User: The target is a pyridoxamine 5'-phosphate oxidase-related FMN-binding protein from Ilyobacter: MKSIKELKNLISKIGSKQLFAVLATSNKNQPYTSLVAFALTEDLKKLVFITPRDTRKFQYLSENNNVSLMIDNSENQKVDISKAVGITITGKSRDSSGEERENLLNLFITKHPQMNEFAFSKGCSVVSVDINRYDVVERFQNVSVLEFSKNS
The starting design is a 72-residue minibinder: SESFDSEFLRSNSALLLRNPEAFFEAARKVIEERGRELLASGSPEGMAEYERILEQKRQLERYEIFWPYLLQ
Where do they meet?

Expert: Binder helix 1 lies along target residues Pro113 to Phe118, and helix 2 touches target Gln114. Helix 3 covers a hydrophobic target patch including Phe20, Leu35, Val36 and Ala37. All structures and binding outcomes here are predictions, with no measurements behind them.

User: Is the E2M+R10F variant a poorer binder than the starting design?

Expert: No, it is predicted to bind better, and becomes the working design. In binder helix 1, Arg10 contacts target Pro113 and Asn116, whereas Phe10 meets Ile109 and Asn116. The ring plausibly suits that nonpolar isoleucine. Binder position 2 makes no stable contact either way, though its contribution cannot be separated.

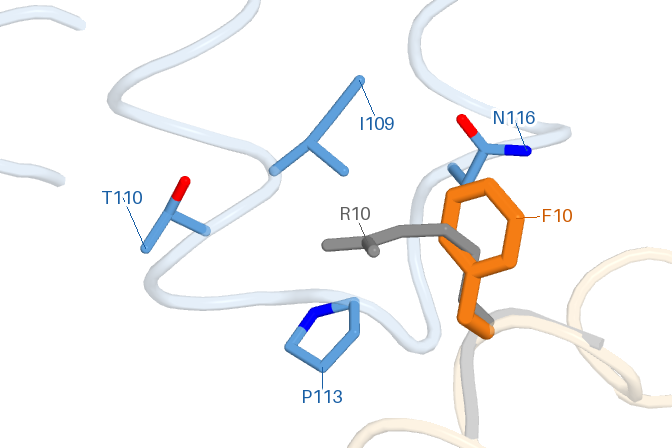
R10F near target Ile109, Pro113 and Asn116, with the old side chain gray, the new one orange and target residues blue. These views use one predicted model apiece and draw its polar contacts as dashes; the text counts only contacts that most of the models share.

User: Is binding preserved, improved, or reduced following L9Q+L17F?

Expert: Greatly reduced, in the prediction. Binder Leu9 rests on target Pro113 and Gln114, while polar Gln9 only grazes Asn116. Binder Phe17 keeps target Phe118 but trades Glu117 for Ser121. The binder also shifts, and its Phe10 loses both partners, suggesting that helix 1 sits less well.

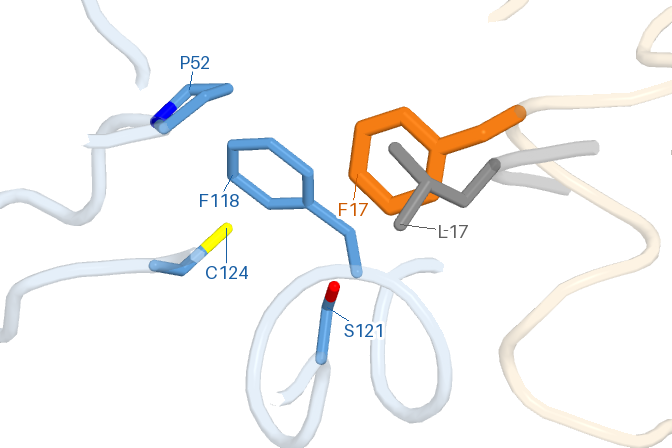
L17F near target Phe118 and Ser121, with the old binder laid onto the new pose.

User: Determine whether binding rises after D5V+S6D.

Expert: Yes, predicted binding rises, and both substitutions join the working design. In helix 1, Asp6 settles against target Pro113, which Ser6 only brushes, while position 5 still has no lasting contact. Binder Trp67 also gains target Phe118. Closer packing may explain the gain, but neither substitution is isolated.

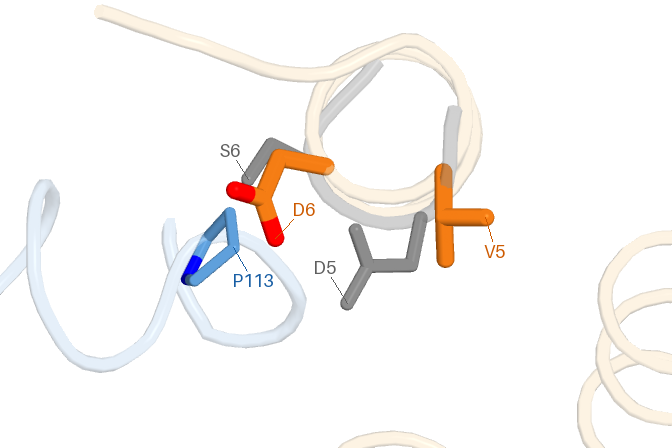
S6D and D5V with target Pro113.

User: How does binding shift, if at all, with S13V+Q72M?

Expert: It is predicted to shift sharply downward. Binder Ser13 nestles among target Gln114, Asn116 and Glu117, hydrogen-bonding to the Glu117 backbone, while the binder's terminal Gln72 only skims the surface. Valine lacks the hydroxyl for that bond, but the variant cannot be placed reliably, so the cause is uncertain.

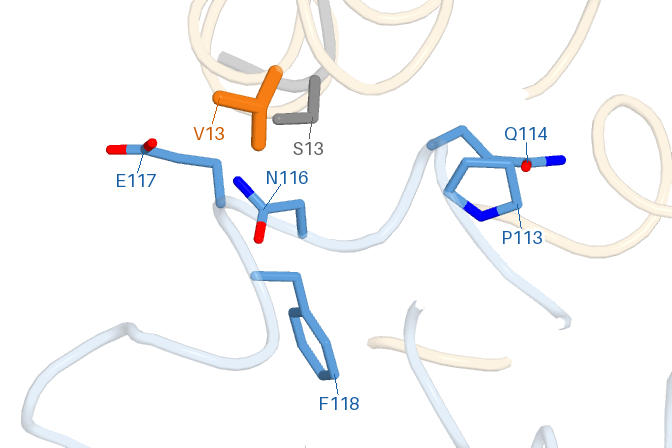
S13V near target Gln114, Asn116 and Glu117, with the variant laid onto the earlier pose.

User: If L9M+F66Y were made, would binding suffer?

Expert: No, it is expected to hold steady, and the working design stays unchanged. Binder Met9 keeps target Pro113 and Gln114, and Tyr66 in helix 3 keeps target Phe20 and Leu35. Both seem to supply similar nonpolar surface, although binder Trp67 loses target Phe118.

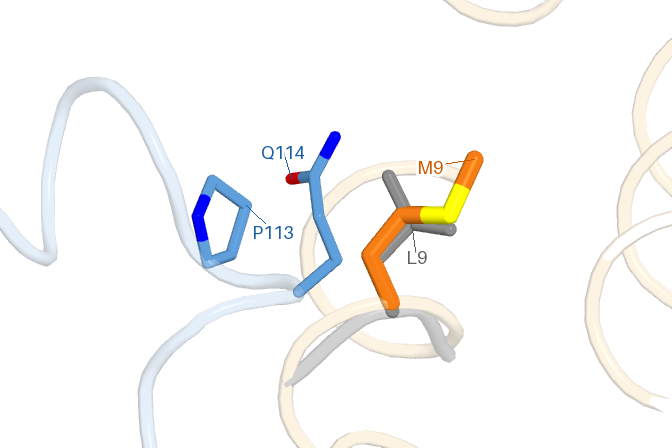
L9M beside target Pro113 and Gln114.

User: Is L17W+F23L a poorer binder than the working design?

Expert: Yes, it is predicted to be much poorer. Binder Trp17 retains target Phe118 but loses Glu117. In helix 2, Leu23 hardly reaches target Gln114, where Phe23 rests. Extra bulk at one position and shorter reach at the other may both spoil the fit.

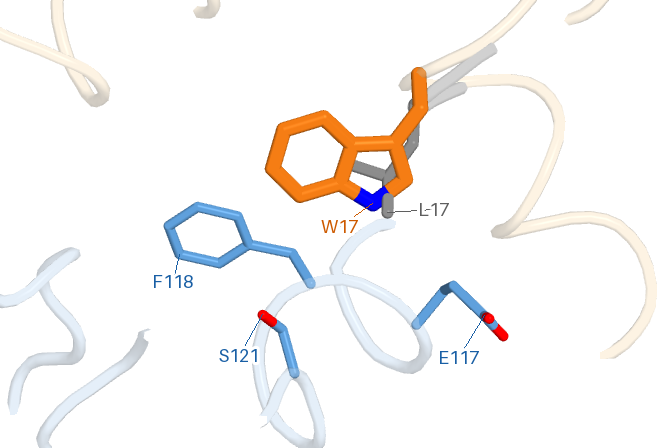
L17W beside target Glu117, Phe118 and Ser121.

User: Does V5D+F10A preserve, improve, or reduce binding?

Expert: It greatly reduces computed binding. Binder Ala10 gives up the ring's contacts with target Ile109 and Asn116, and nearby binder residues Asp6 and Ser13 lose packing too. Position 5 stays off the interface, so the missing ring is the likelier cause.

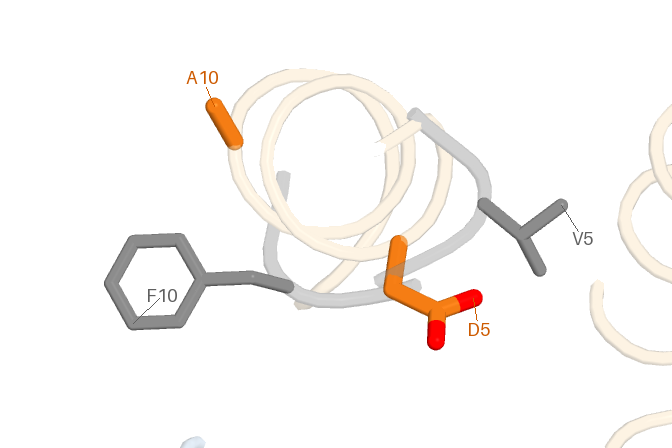
F10A and V5D, with the old binder laid onto the new pose and no target residue close enough to draw.

User: Does binding rise after S13H+L71Q?

Expert: No, modelled binding falls steeply. Binder His13 keeps serine's contacts and adds a hydrogen bond to target Asn116. In helix 3, however, Gln71 only brushes target Phe118, which Leu71 sits against, and binder Leu9 loses target Pro113. Lost hydrophobic packing may outweigh the added bond.

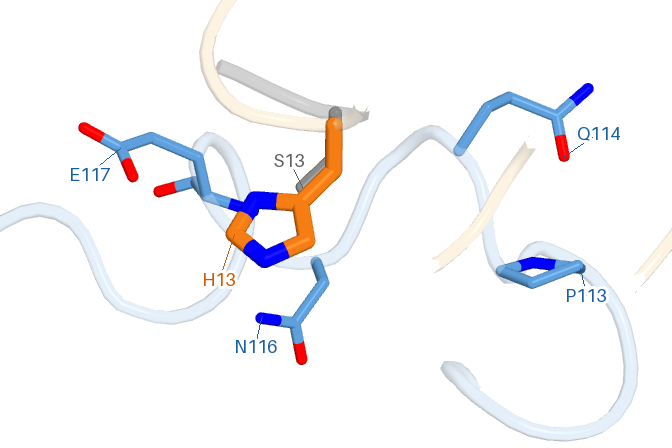
S13H among target Gln114, Asn116 and Glu117.

User: Can you tell me how binding shifts, if at all, with F10V+L70A?

Expert: It shifts far downward in the prediction. Binder Leu70 fits against target Phe20, Leu35, Val36 and Ala37, and Ala70 loses them all. Binder Val10 also trades target Ile109 for Pro113. Both replacements look too small, even though binder Phe66 takes over part of the vacated patch.

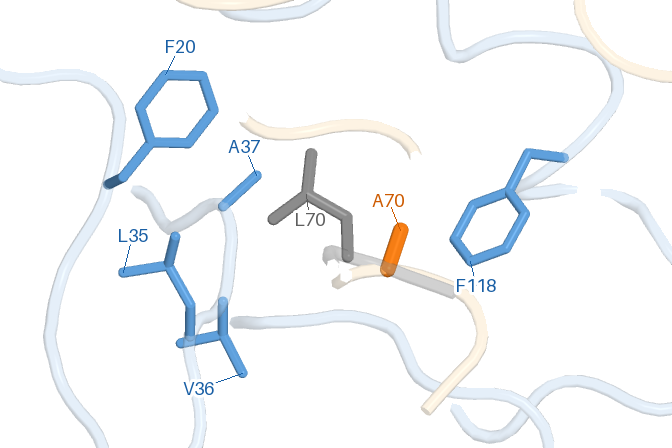
L70A near target Phe20, Leu35, Val36 and Ala37.

User: Would binding suffer with L17R+L70F?

Expert: Yes, it is predicted to suffer badly. Binder Arg17 loses target Phe118 and only skims Glu117 and Ser121, forming no salt bridge. Binder Phe70 stays on the hydrophobic patch but loses target Ala37. Leucine's shape and nonpolar character may suit both places better.

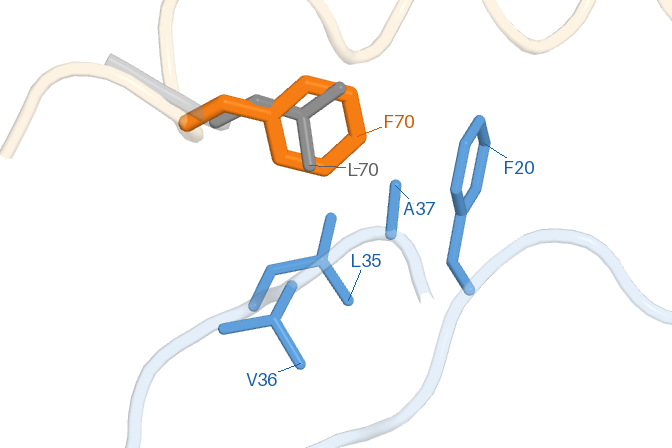
L70F near target Phe20, Leu35, Val36 and Ala37.

User: Is A14E+L70E a poorer binder than the working design?

Expert: Yes, it is computed to be poorer. Binder Glu14 touches target Glu117, as alanine does. Binder Glu70 exchanges leucine's packing for target Met115, Phe118 and a hydrogen bond to the Ala37 backbone. These may only partly repay the cost of placing a charge in nonpolar surroundings.

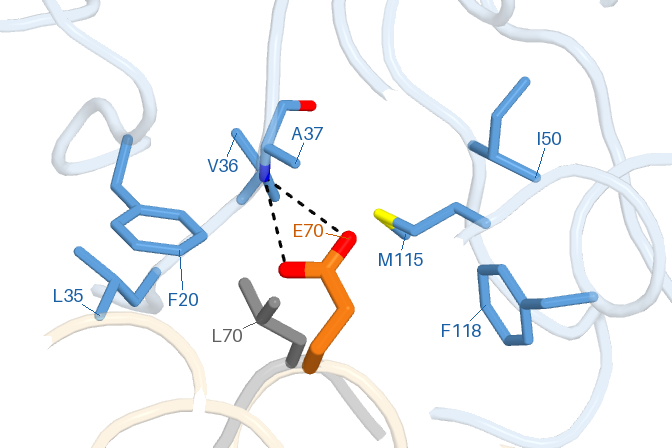
L70E near target Ala37, Met115 and Phe118.

User: Is binding preserved, improved, or reduced following F10I+S13T?

Expert: Strongly reduced, by prediction. Binder Ile10 contacts target Pro113 instead of Ile109 and Asn116. Binder Thr13 keeps its neighbours but loses the bond to the target Glu117 backbone, despite having a hydroxyl. Binder Asp6 and Leu9 lose their contacts too, so these beta-branched residues may unseat helix 1.

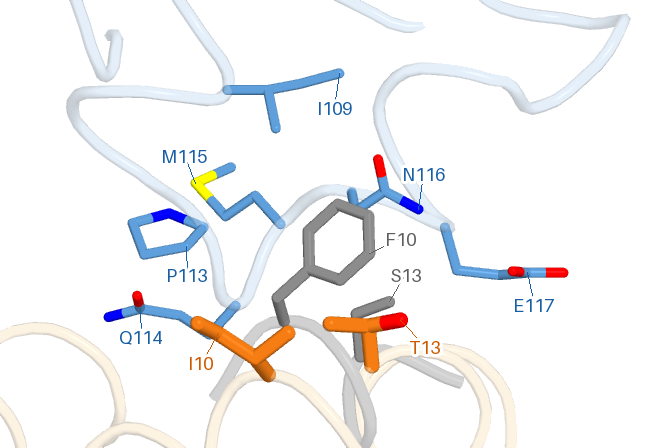
S13T and F10I near target Ile109, Pro113, Asn116 and Glu117.

User: Determine whether binding rises after R62D+L71M.

Expert: No, predicted binding stays flat, and neither substitution is kept. In helix 3, Asp62 replaces a salt bridge to target Glu75 with a like-charge pairing, while Met71 retains target Phe118. Binder Tyr69 gains target Leu35. The bridge appears dispensable, or its loss is offset.

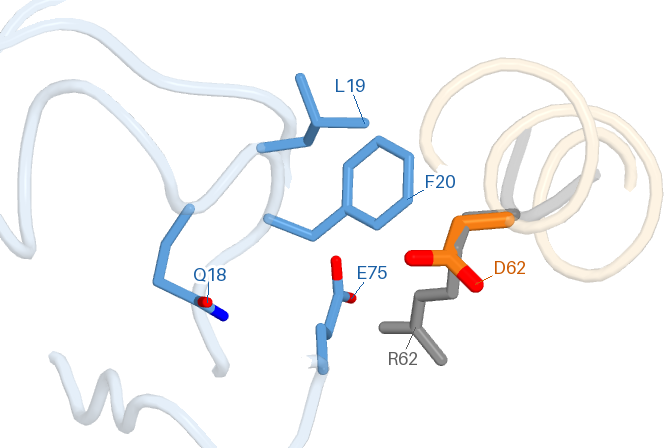
R62D near target Leu19, Phe20 and Glu75.

User: How does binding shift, if at all, with Y63F+F66L?

Expert: It shows no clear predicted shift, so the working design stands. Binder Phe63 loses target Leu19 and the hydrogen bond to His112, but keeps Phe20, Gln114 and Met115. Binder Leu66 still covers target Phe20 and Leu35. Nonpolar coverage may suffice, perhaps helped by new contacts from binder Tyr69 and Leu70.

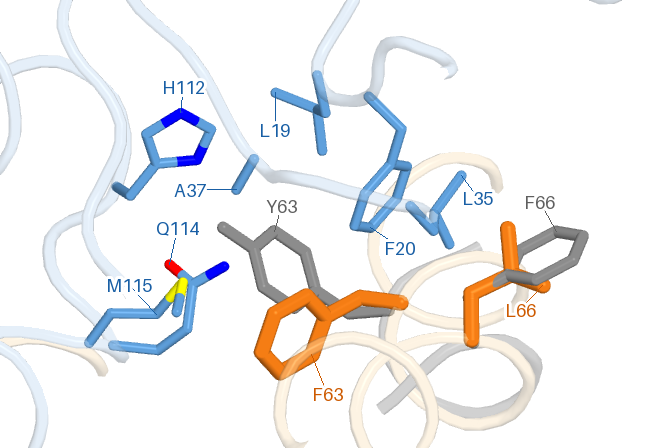
Y63F and F66L near target Phe20, Leu35, His112 and Met115.

User: If F23E+L70F were made, would binding suffer?

Expert: Yes, it is expected to suffer severely. No dependable pose emerges, so new contacts cannot explain why. Binder Glu23 replaces the ring lying against target Gln114 with a charge, and binder Phe70 adds bulk where leucine fits the hydrophobic patch. Either could contribute.

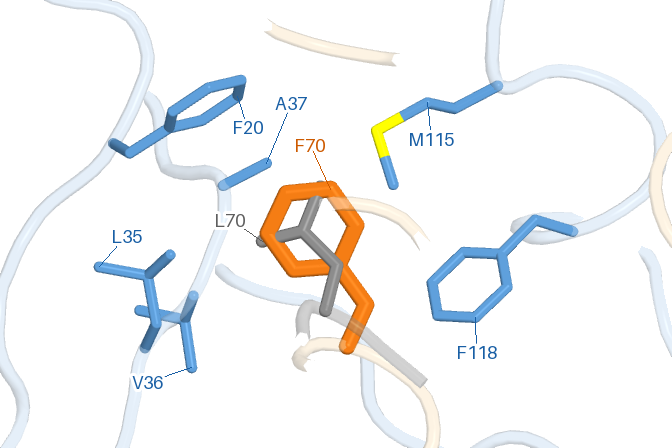
L70F with target Phe20, Leu35, Ala37 and Phe118.

User: Is S13G+Y63L a poorer binder than the working design?

Expert: Yes, it is modelled as poorer. Binder Gly13 loses serine's snug contacts and its bond to the target Glu117 backbone. Binder Leu63 keeps target Phe20 and Gln114 but loses Leu19, His112 and Met115. Reduced coverage is a plausible cause, and glycine may also loosen the helix.

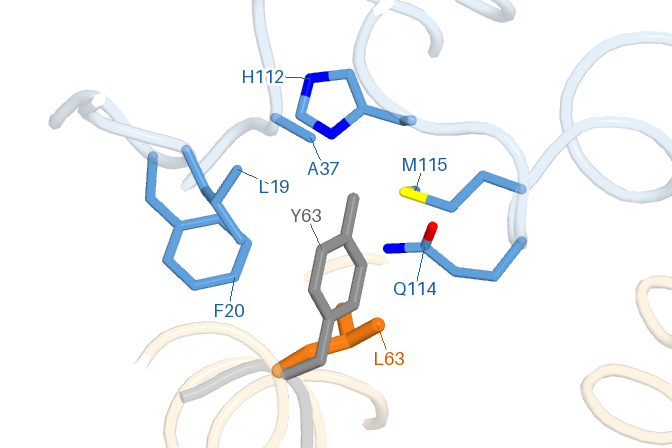
Y63L near target Phe20, His112, Gln114 and Met115.

User: Does L9F+F10W preserve, improve, or reduce binding?

Expert: It reduces predicted binding. Binder Phe9 retains target Pro113 and Gln114. Binder Trp10 keeps target Ile109 and Asn116, adding Pro113 and a hydrogen bond from its own backbone to Asn116. Binder Trp67 loses target Phe118, but that also happens in neutral steps, so the contacts do not clearly explain the drop.

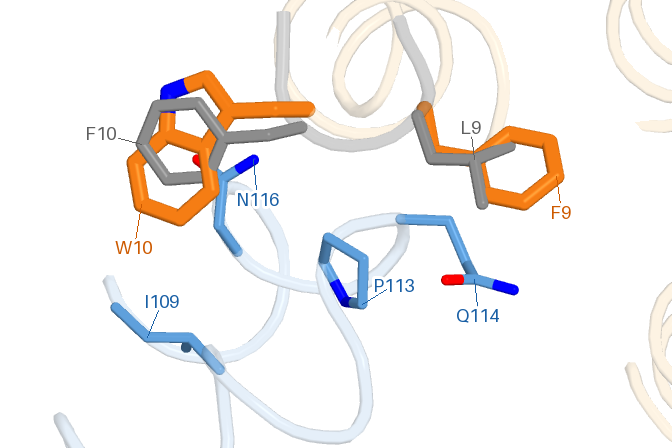
F10W and L9F near target Ile109, Pro113, Gln114 and Asn116.

User: Which design is best overall?

Expert: The one carrying E2M+D5V+S6D+R10F, predicted to bind far better than the start: SMSFVDEFLFSNSALLLRNPEAFFEAARKVIEERGRELLASGSPEGMAEYERILEQKRQLERYEIFWPYLLQ

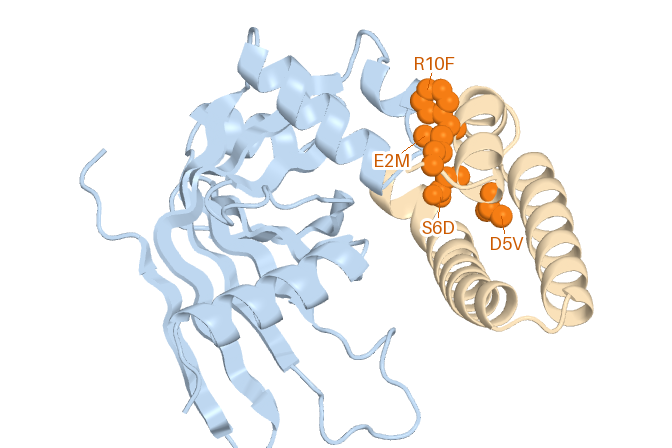
The final complex, with the target pale blue, the binder pale orange and side chains that differ from the start as orange spheres.

User: What does this target want from a binder?

Expert: Because substitutions come in pairs, individual preferences are inferences. In binder helix 1, the predictions favor Phe10 against target Ile109 and Asn116, and a small Ser13 bonding to the target Glu117 backbone. They also favor binder Asp6, alongside Val5, and leucine or methionine at 9 to cover target Pro113. Binder Leu17 suits target Phe118, and binder Phe23 suits target Gln114.

In helix 3, they favor Leu70 on the target patch around Phe20 and Ala37, supported by an aromatic residue at binder position 63 and hydrophobic side chains at 66 and 71. The binder's Arg62 salt bridge and Tyr63 hydroxyl appear optional. The predictions argue against shrinking binder position 10, branching 13, enlarging 17, replacing Leu70, or putting strongly polar side chains at 9, 17, 23 or 71.